Researcher: The target is a DUF1287 domain-containing protein from Verrucomicrobiales, possibly just one domain of it: MLRLHNALIVIFCLASCSVHPSDFTREQRKTIAATRWQIGKTTSYNPSYQRLKYPKGDVPIEGGVCTDVIIRTLRKGHKIDLQKEIHEDMAAHFELYPPLWGLTTPDYNIDHRRVPNIQTYLSRMGWNLPIDQIKTNYQPDDIITCAIGGVTPHIMIVSDRKGISGHWALIHNVAIGVIENDVLFNEKITAPLTGHCRISNKPL

The starting binder is a nanobody, numbered sequentially rather than by an antibody scheme: EVQLVESGGGQVETGGSLRLSCQASGSTFDDYIAAWFRQRPGKEREFVATIPPLTDTTTYGSSVKGRFTISRDNAKSTVYLQMNSLKPEDTAVYYCYAWKNGRRSWGQGTQVTVSS

The predicted pose of the binder on its target:
């Protein structure tokens, strides 16, 4: 049960030095722009099940869950429709996906909105990376997953701004809409990390 | 990869209880999703319960919720299914299942028979 008393997790991510947009690839900049665009537009967290249009379905932009940040980023920044991609992969390879919800068939309304399914899909595409605590192994536009409080799956995008900690900030929706804050390696929020992914150059 | 062996099946009267065990070997079990499935006579294999590796968030099939409890003991590499208030409809072969990153393992199954 999550309460709205976590409003103080917002930390201004004023980079102290050294990072400019020209230091990043075009693909990284597209990701960050699409992700940061959601700040102020997605202002609530709504875990209710909803029926979606298929393909290219979305819930109202004003809300969503943590996965919707990634879904919207890939759709807007890279024209990748995770709803379709994950649903089709689950339809073809259902037993390779985590057996967490008692389903016997895929459900395009929610397949892509579950952190473990996104983790599985990205790993099946060969985009998973080792999980470690080494700052320099993480870069802007990486996708990070964790278990908040050890129990709640969560997913976030690595920002192009460093926080006070010297680590990259994260853009995510944990409770009160999309925010950008300095929580990478935060023991209360992102420990333990459960996944690290990078959507690299187009696979051949 | 991980190898699974079920035990604890048998015969029991309606209203009785059984506890199934699933012993894992061959790999570190701590980071697998564990689950129980069953196959009733003449029916397709169906989901019974699941337990993730790092949380205690469990999920149950609608026909067993409130009566069955899945648990795990990672120190013993063991997953349990406590089955209470058993009904004749619970008669099935019960299968242990482990999943990690697309890698899957099934146990051999253990028979549970609930007599009226």
């Amino acid at each position: 049960m999550l309460r709205l008393h976590n409003a103080l997790i917002v930390i201004f991510c004023l980079a102290s030095c050294s990072v400019h947009p020209s230091d990043f690839t075009r693909e990284q900049r597209k990701t960050i722009a699409a992700t940061r665009w959601q700040i102020g537009k997605t202002t609530s967290y709504n875990p209710s099940y909803q029926r979606l249009k298929y393909p290219k379905g979305d819930v109202p932009i004003e809300g969503g869950v943590c996965t919707d940040v990634i879904i919207r980023t890939l759709r807007k920044g890279h024209k990748i429709d995770l709803q379709k991609e994950i649903h089709e992969d689950m339809a073809a390879h259902f037993e390779l996906y985590p057996p967490l919800w008692g389903l016997t068939t895929p459900d395009y309304n929610i397949d892509h909105r579950r952190v473990p399914n996104i983790q599985t899909y990205l790993s099946r595409m060969g985009w998973n990376l080792p999980i470690d605590q080494i700052k320099t192994n993480y870069q802007p536009d990486d996708i990070i997953t964790c278990a908040i409080g050890g129990v709640t799956p969560h997913i976030m995008i690595v920002s192009d701004r460093k926080g006070i900690s010297g680590h990259w900030a994260l853009i995510h929706n944990v409770a009160i809409g999309v925010i950008e804050n300095d929580v990478l390696f935060n023991e209360k929020i992102t420990a333990p990390l459960t996944g690290h992914c990078r959507i690299s150059n187009k696979p051949l | 990869e991980v190898q699974l062996v079920e035990s604890g099946g048998g015969q029991v009267e309606t209203g009785g209880s059984l506890r199934l065990s699933c012993q894992a070997s061959g790999s570190t079990f701590d980071d697998y999703i564990a689950a129980w499935f069953r196959q009733r006579p003449g029916k397709e294999r169906e989901f019974v319960a699941t337990i993730p590796p790092l949380t205690d968030t469990t999920t149950y099939g609608s026909s067993v919720k409130g009566r069955f409890t899945i648990s795990r003991d990672n120190a013993k590499s063991t997953v349990y299914l406590q089955m209470n208030s058993l009904k004749p409809e619970d008669t099935a072969v019960y299968y242990c299942y482990a999943w990690k990153n697309g890698r899957r393992s099934w146990g051999q199954g253990t028979q549970v028979t609930v007599s009226s």

How does it sit on the target?

Modeller: It has no reliably predicted position. All structures and binding effects here are computed, so experiments might show something different.

Researcher: The first candidate swaps W to Y at position 99, in the binder's CDR3. Does that leave affinity intact?

Modeller: No, predicted affinity drops, so W99 stays. Tyrosine offers a smaller aromatic surface, but neither version settles into a dependable pose, so contacts cannot explain the loss.

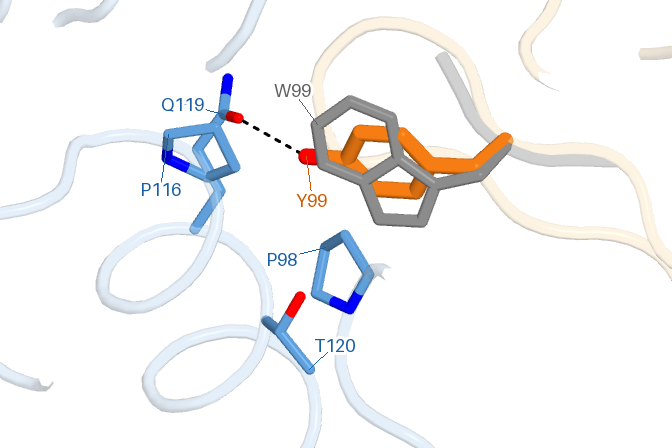
W to Y at position 99 near target P98, P116, Q119 and T120, with the old binder overlaid on the new pose, the old side chain gray, the new one orange and target residues blue. The close-ups each come from a single predicted structure, whose polar contacts are dashed; the description keeps to bonds found in a majority of the models.

Researcher: What is your estimate for R to P at position 104, also in CDR3: does it strengthen, weaken or preserve binding?

Modeller: It strengthens it, by this estimate, giving a new best design so far. A definite pose emerges, with binder P104 against target L96. Proline's nonpolar ring suits a leucine neighbour, and its rigidity may steady the loop.

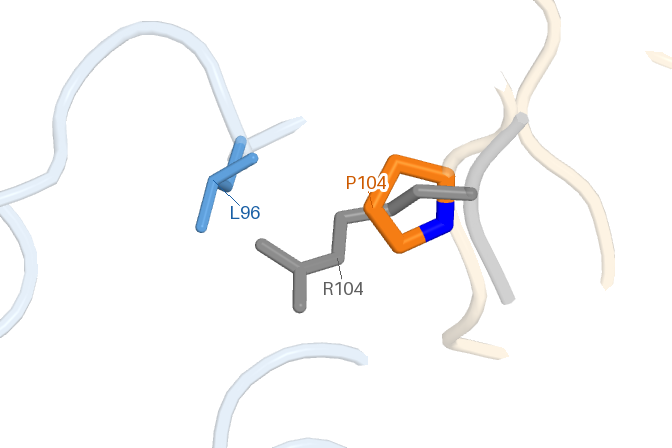
R to P at position 104 beside target L96, with the old binder overlaid on the new pose.

Researcher: Will the target be bound less tightly after G to H at position 102 in CDR3?

Modeller: Yes, much less tightly in the prediction, so G102 stays. The glycine grazes target Q119, T120 and S123, and with histidine the pose becomes uncertain. There is probably little room for a ring against that helix.

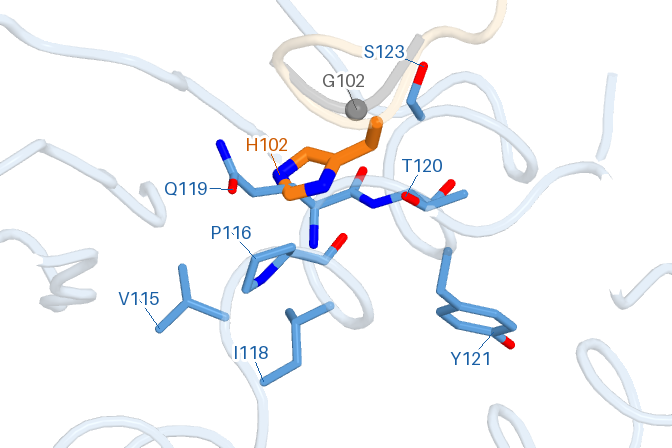
G to H at position 102, overlaid on the earlier pose near target Q119, T120 and S123.

Researcher: True or false: with I to V at position 33, in CDR1, the candidate binds less tightly than the best design so far.

Modeller: False; it is predicted to bind more tightly, and V33 is kept. Both side chains rest against target L100. Valine may fit more comfortably with one carbon fewer, but the contacts show no difference.

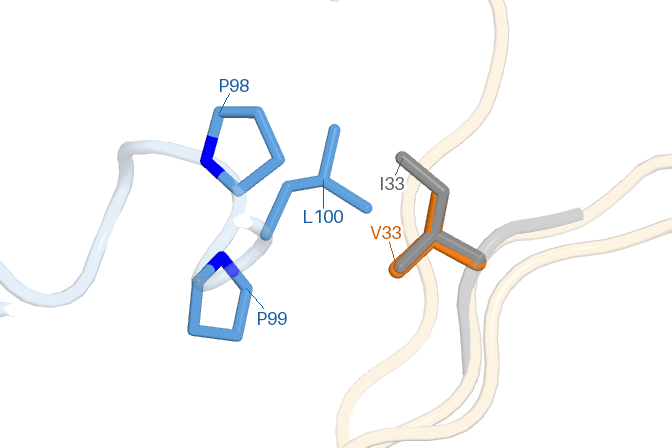
I to V at position 33 beside target P98, P99 and L100.

Researcher: Does Y to N at position 97 in CDR3 make it bind better?

Modeller: No, modelled binding is far worse, and the swap is dropped. Binder Y97 hydrogen-bonds to the backbone of target L96 and Y97 and lies against target P98 and P99. With asparagine, no reliable pose remains. It can form hydrogen bonds, but presumably lacks the reach and the flat face that suits proline rings.

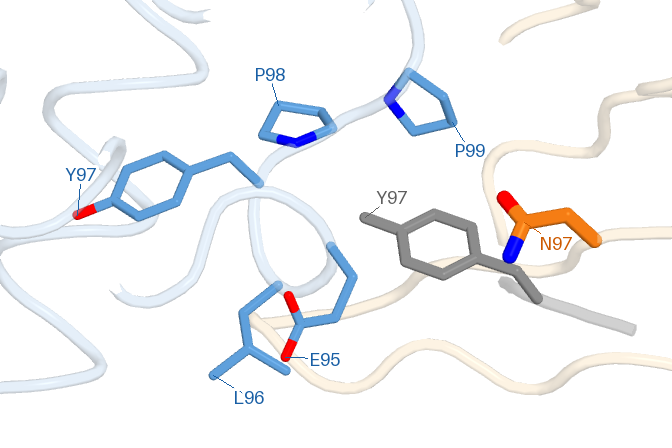
Y to N at position 97 beside target E95 through P99.

Researcher: With L to G at position 54, in CDR2, does the binder become less sticky?

Modeller: No, it is expected to be about equally sticky, so the best design so far stands. Leucine leans on target V151, while glycine makes no lasting contact. That hydrophobic contact apparently contributes little overall.

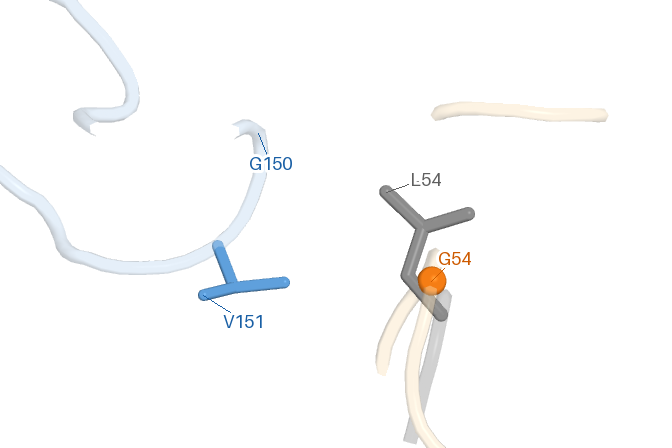
L to G at position 54 near target G150 and V151.

Researcher: Does N to V at position 101 in CDR3 leave affinity intact?

Modeller: No, predicted affinity falls sharply, so N101 stays. The asparagine sits against target T194 and hydrogen-bonds to its backbone. Valine's side chain cannot make such a bond, which may be why the pose becomes uncertain.

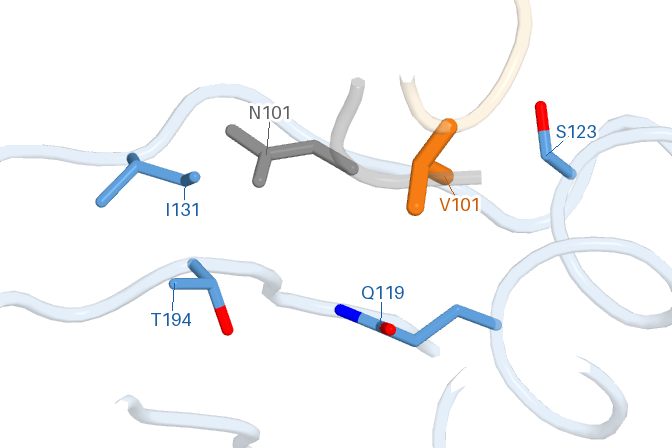
N to V at position 101 near target Q119, S123, I131 and T194.

Researcher: How would you estimate the effect of P to A at position 52, in CDR2, together with R to L at position 103, in CDR3?

Modeller: Binding strengthens, by this estimate, and both carry forward. Binder position 52 only brushes target L100, before and after. Binder R103 skims target S123 and N128, while leucine skims just S123. These faint contacts don't explain the gain, and neither swap can be credited alone.

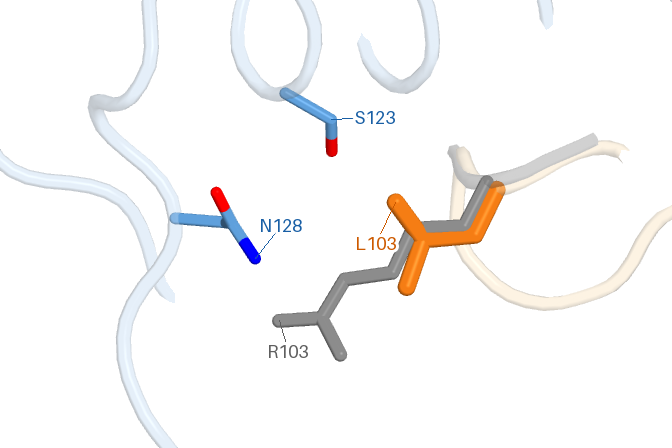
R to L at position 103 near target S123 and N128.

Researcher: Will the target be bound less tightly after L to G at position 54 and T to V at position 59, both in CDR2, plus N to S at position 101?

Modeller: No, more tightly in the prediction, and all three are kept. Binder G54 gives up leucine's contacts with target G150 and V151. Binder V59 lightly touches target L100 and G102, as threonine does, and adds W101. In the preceding design, binder N101 only rests against target T194, whereas serine hydrogen-bonds to its backbone. That bond may help, but the swaps arrive together.

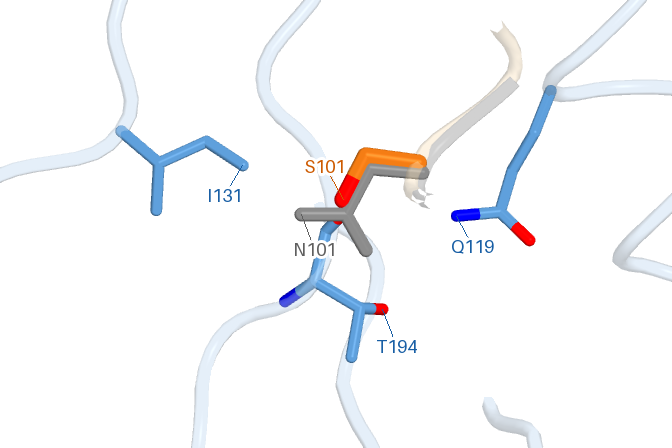
N to S at position 101 near target Q119, I131 and T194.

Researcher: Take D to L at position 31 and A to M at position 34, in CDR1, with K to Y at position 100 and L to V at position 103, in CDR3. True or false: this binds less tightly than the best design so far.

Modeller: False; computed binding is tighter, and all four carry forward. Binder L31 meets target P192, and binder Y100 brushes target I131, L193 and T194, where the charged originals make no stable contact. Binder position 34 stays off the target, and V103, like leucine in the preceding design, grazes target S123 and N128.

Elsewhere, binder V33 gains target P98, and framework R45 forms a salt bridge with target E95. Greater nonpolar coverage plausibly helps, though no single swap is isolated.

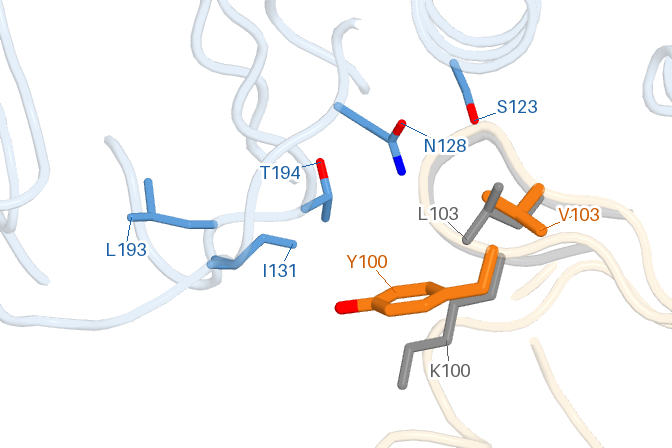
L to V at position 103 and K to Y at position 100 near target S123, N128, I131, L193 and T194.

Researcher: Does T to Y at position 50, in CDR2, improve binding?

Modeller: No, it is predicted to bind far worse, so T50 stays. Threonine sits against target P99 and hydrogen-bonds to its backbone. Tyrosine contacts target P99 and L100 but loses that bond. Binder V33 also loses target P98, and the salt bridge disappears, suggesting that the bulky ring disturbs the surrounding fit.

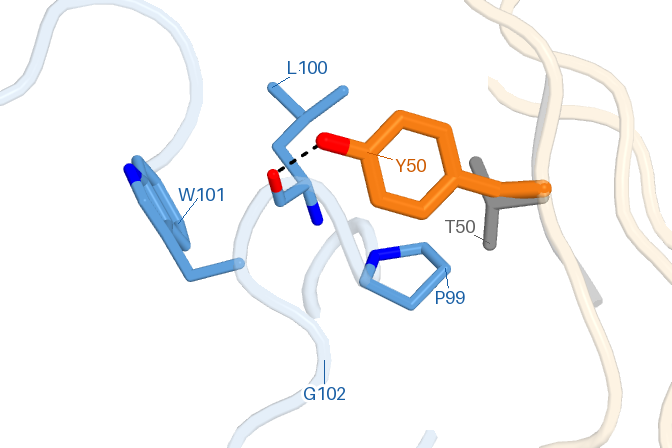
T to Y at position 50 beside target P99, L100, W101 and G102.

Researcher: Is the binder less sticky with V to I at position 33, T to S at position 55 in CDR2, V to T at position 59 and S to N at position 101?

Modeller: Yes, less sticky as modelled, and none is kept. Binder position 33 still contacts target P98 and L100, and position 55 still contacts target V151. Binder T59 gains a hydrogen bond to target L100's backbone, and binder G102's backbone gains one to target S123.

However, binder N101 trades serine's bond to target T194 for one to L129's backbone, lying against I131, and binder T50 loses its bond to target P99. Which bonds form may matter more than how many, though the cause is not isolated.

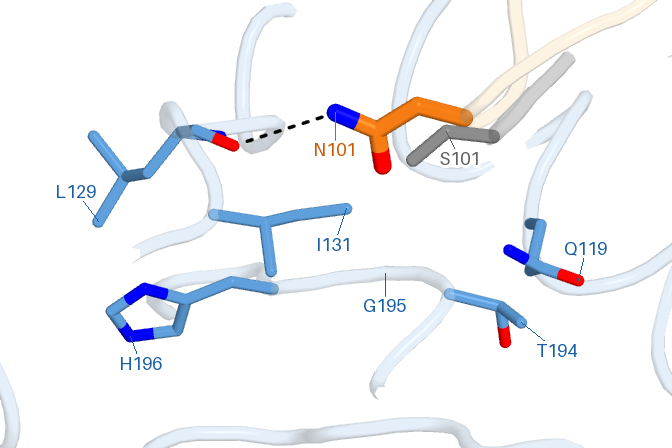
S to N at position 101 near target L129, I131 and T194.

Researcher: Does Y to W at position 97 leave affinity intact?

Modeller: Yes, predicted affinity is about the same, and tyrosine stays. Tryptophan hydrogen-bonds to the backbone of target E95 instead of L96 and Y97, and covers target Y97 and P98 as well as P99. Binder R45 loses its salt bridge, perhaps offsetting the broader packing. Given the asparagine result, a large aromatic able to donate a hydrogen bond seems to suit this spot.

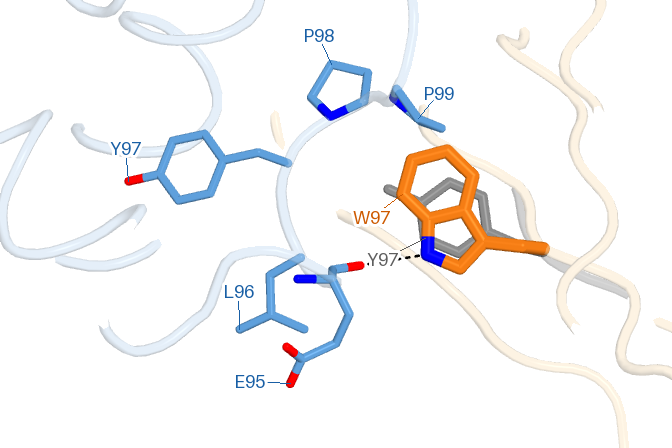
Y to W at position 97 beside target E95 through P99.

Researcher: What is your estimate for V to H at position 33, Y to K at position 100, G to N at position 102 and V to S at position 103, all together?

Modeller: Binding weakens greatly, by this estimate, and all are discarded. No trustworthy pose remains. The swaps put polar groups where binder V33 meets target P98 and L100, and where binder Y100 and V103 make light contacts. They also add a side chain at binder position 102, beside the target's helix. That echoes the histidine result there, but any of the four could contribute.

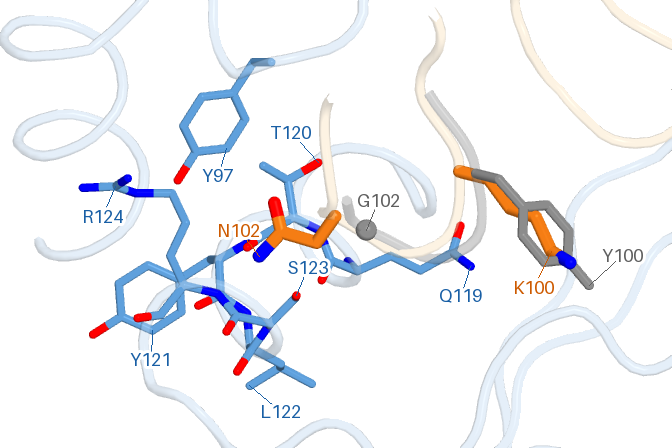
G to N at position 102 and Y to K at position 100, overlaid on the earlier pose near target Y97 and Q119 through R124.

Researcher: Will the target be bound less tightly after A to F at position 52, S to Y at position 101 and G to T at position 102?

Modeller: Yes, much less tightly in the prediction, so none is kept. Each larger side chain finds partners on the target: F52 meets L100 and W101, Y101 meets I131, T194 and G195, and T102 meets Q119. But serine's hydrogen bond goes and the binder shifts.

Binder F47 moves from target P99 to W101 and G102, binder T50 bonds to target L100's backbone, binder V33 loses target P98, and the salt bridge breaks. The combined bulk probably forces a poorer seating.

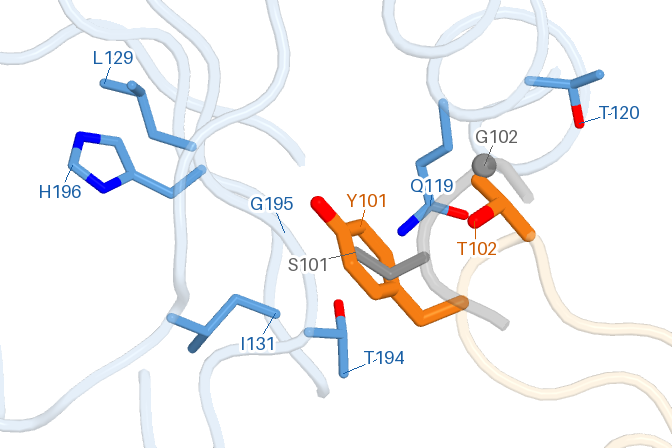
S to Y at position 101 and G to T at position 102 near target Q119, T120, I131, T194 and G195.

Researcher: Which design is best overall?

Modeller: The candidate that adds L31, M34, Y100 and V103 to the earlier retained swaps. It has a confidently modelled interface and far better predicted binding than the start: EVQLVESGGGQVETGGSLRLSCQASGSTFDLYVMAWFRQRPGKEREFVATIAPGTDTTVYGSSVKGRFTISRDNAKSTVYLQMNSLKPEDTAVYYCYAWYSGVPSWGQGTQVTVSS

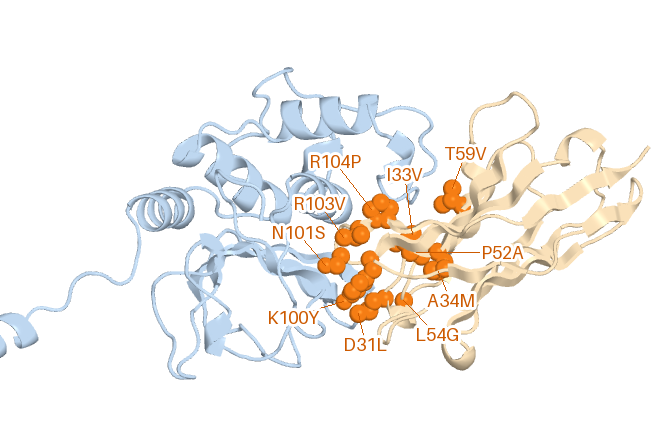
The final complex, with the target pale blue, the binder pale orange and side chains that differ from the start as orange spheres.

Researcher: What does this target want from a binder?

Modeller: The predictions favor covering the target's stretch from E95 to L100 with nonpolar and aromatic side chains. Binder V33 meets target P98 and L100, framework F37 and F47 meet P99, P104 meets L96, and framework W106 meets E95. Binder W99 spans target P98, P116 and Q119 and hydrogen-bonds to T120. Further out, binder L31 and T55 rest on target P192 and V151.

They also favor well-placed hydrogen bonds to the target's backbone, from an aromatic at binder position 97, tyrosine or tryptophan, and from small polar residues, T50 and S101. Binder R45's salt bridge and a side chain at position 54 appear dispensable.

The predictions argue against a bulky ring at binder position 50, a smaller aromatic at 99, a short side chain at 97 and valine at 101. They favor keeping glycine at 102, since every candidate replacing it, alone or with other swaps, fares far worse.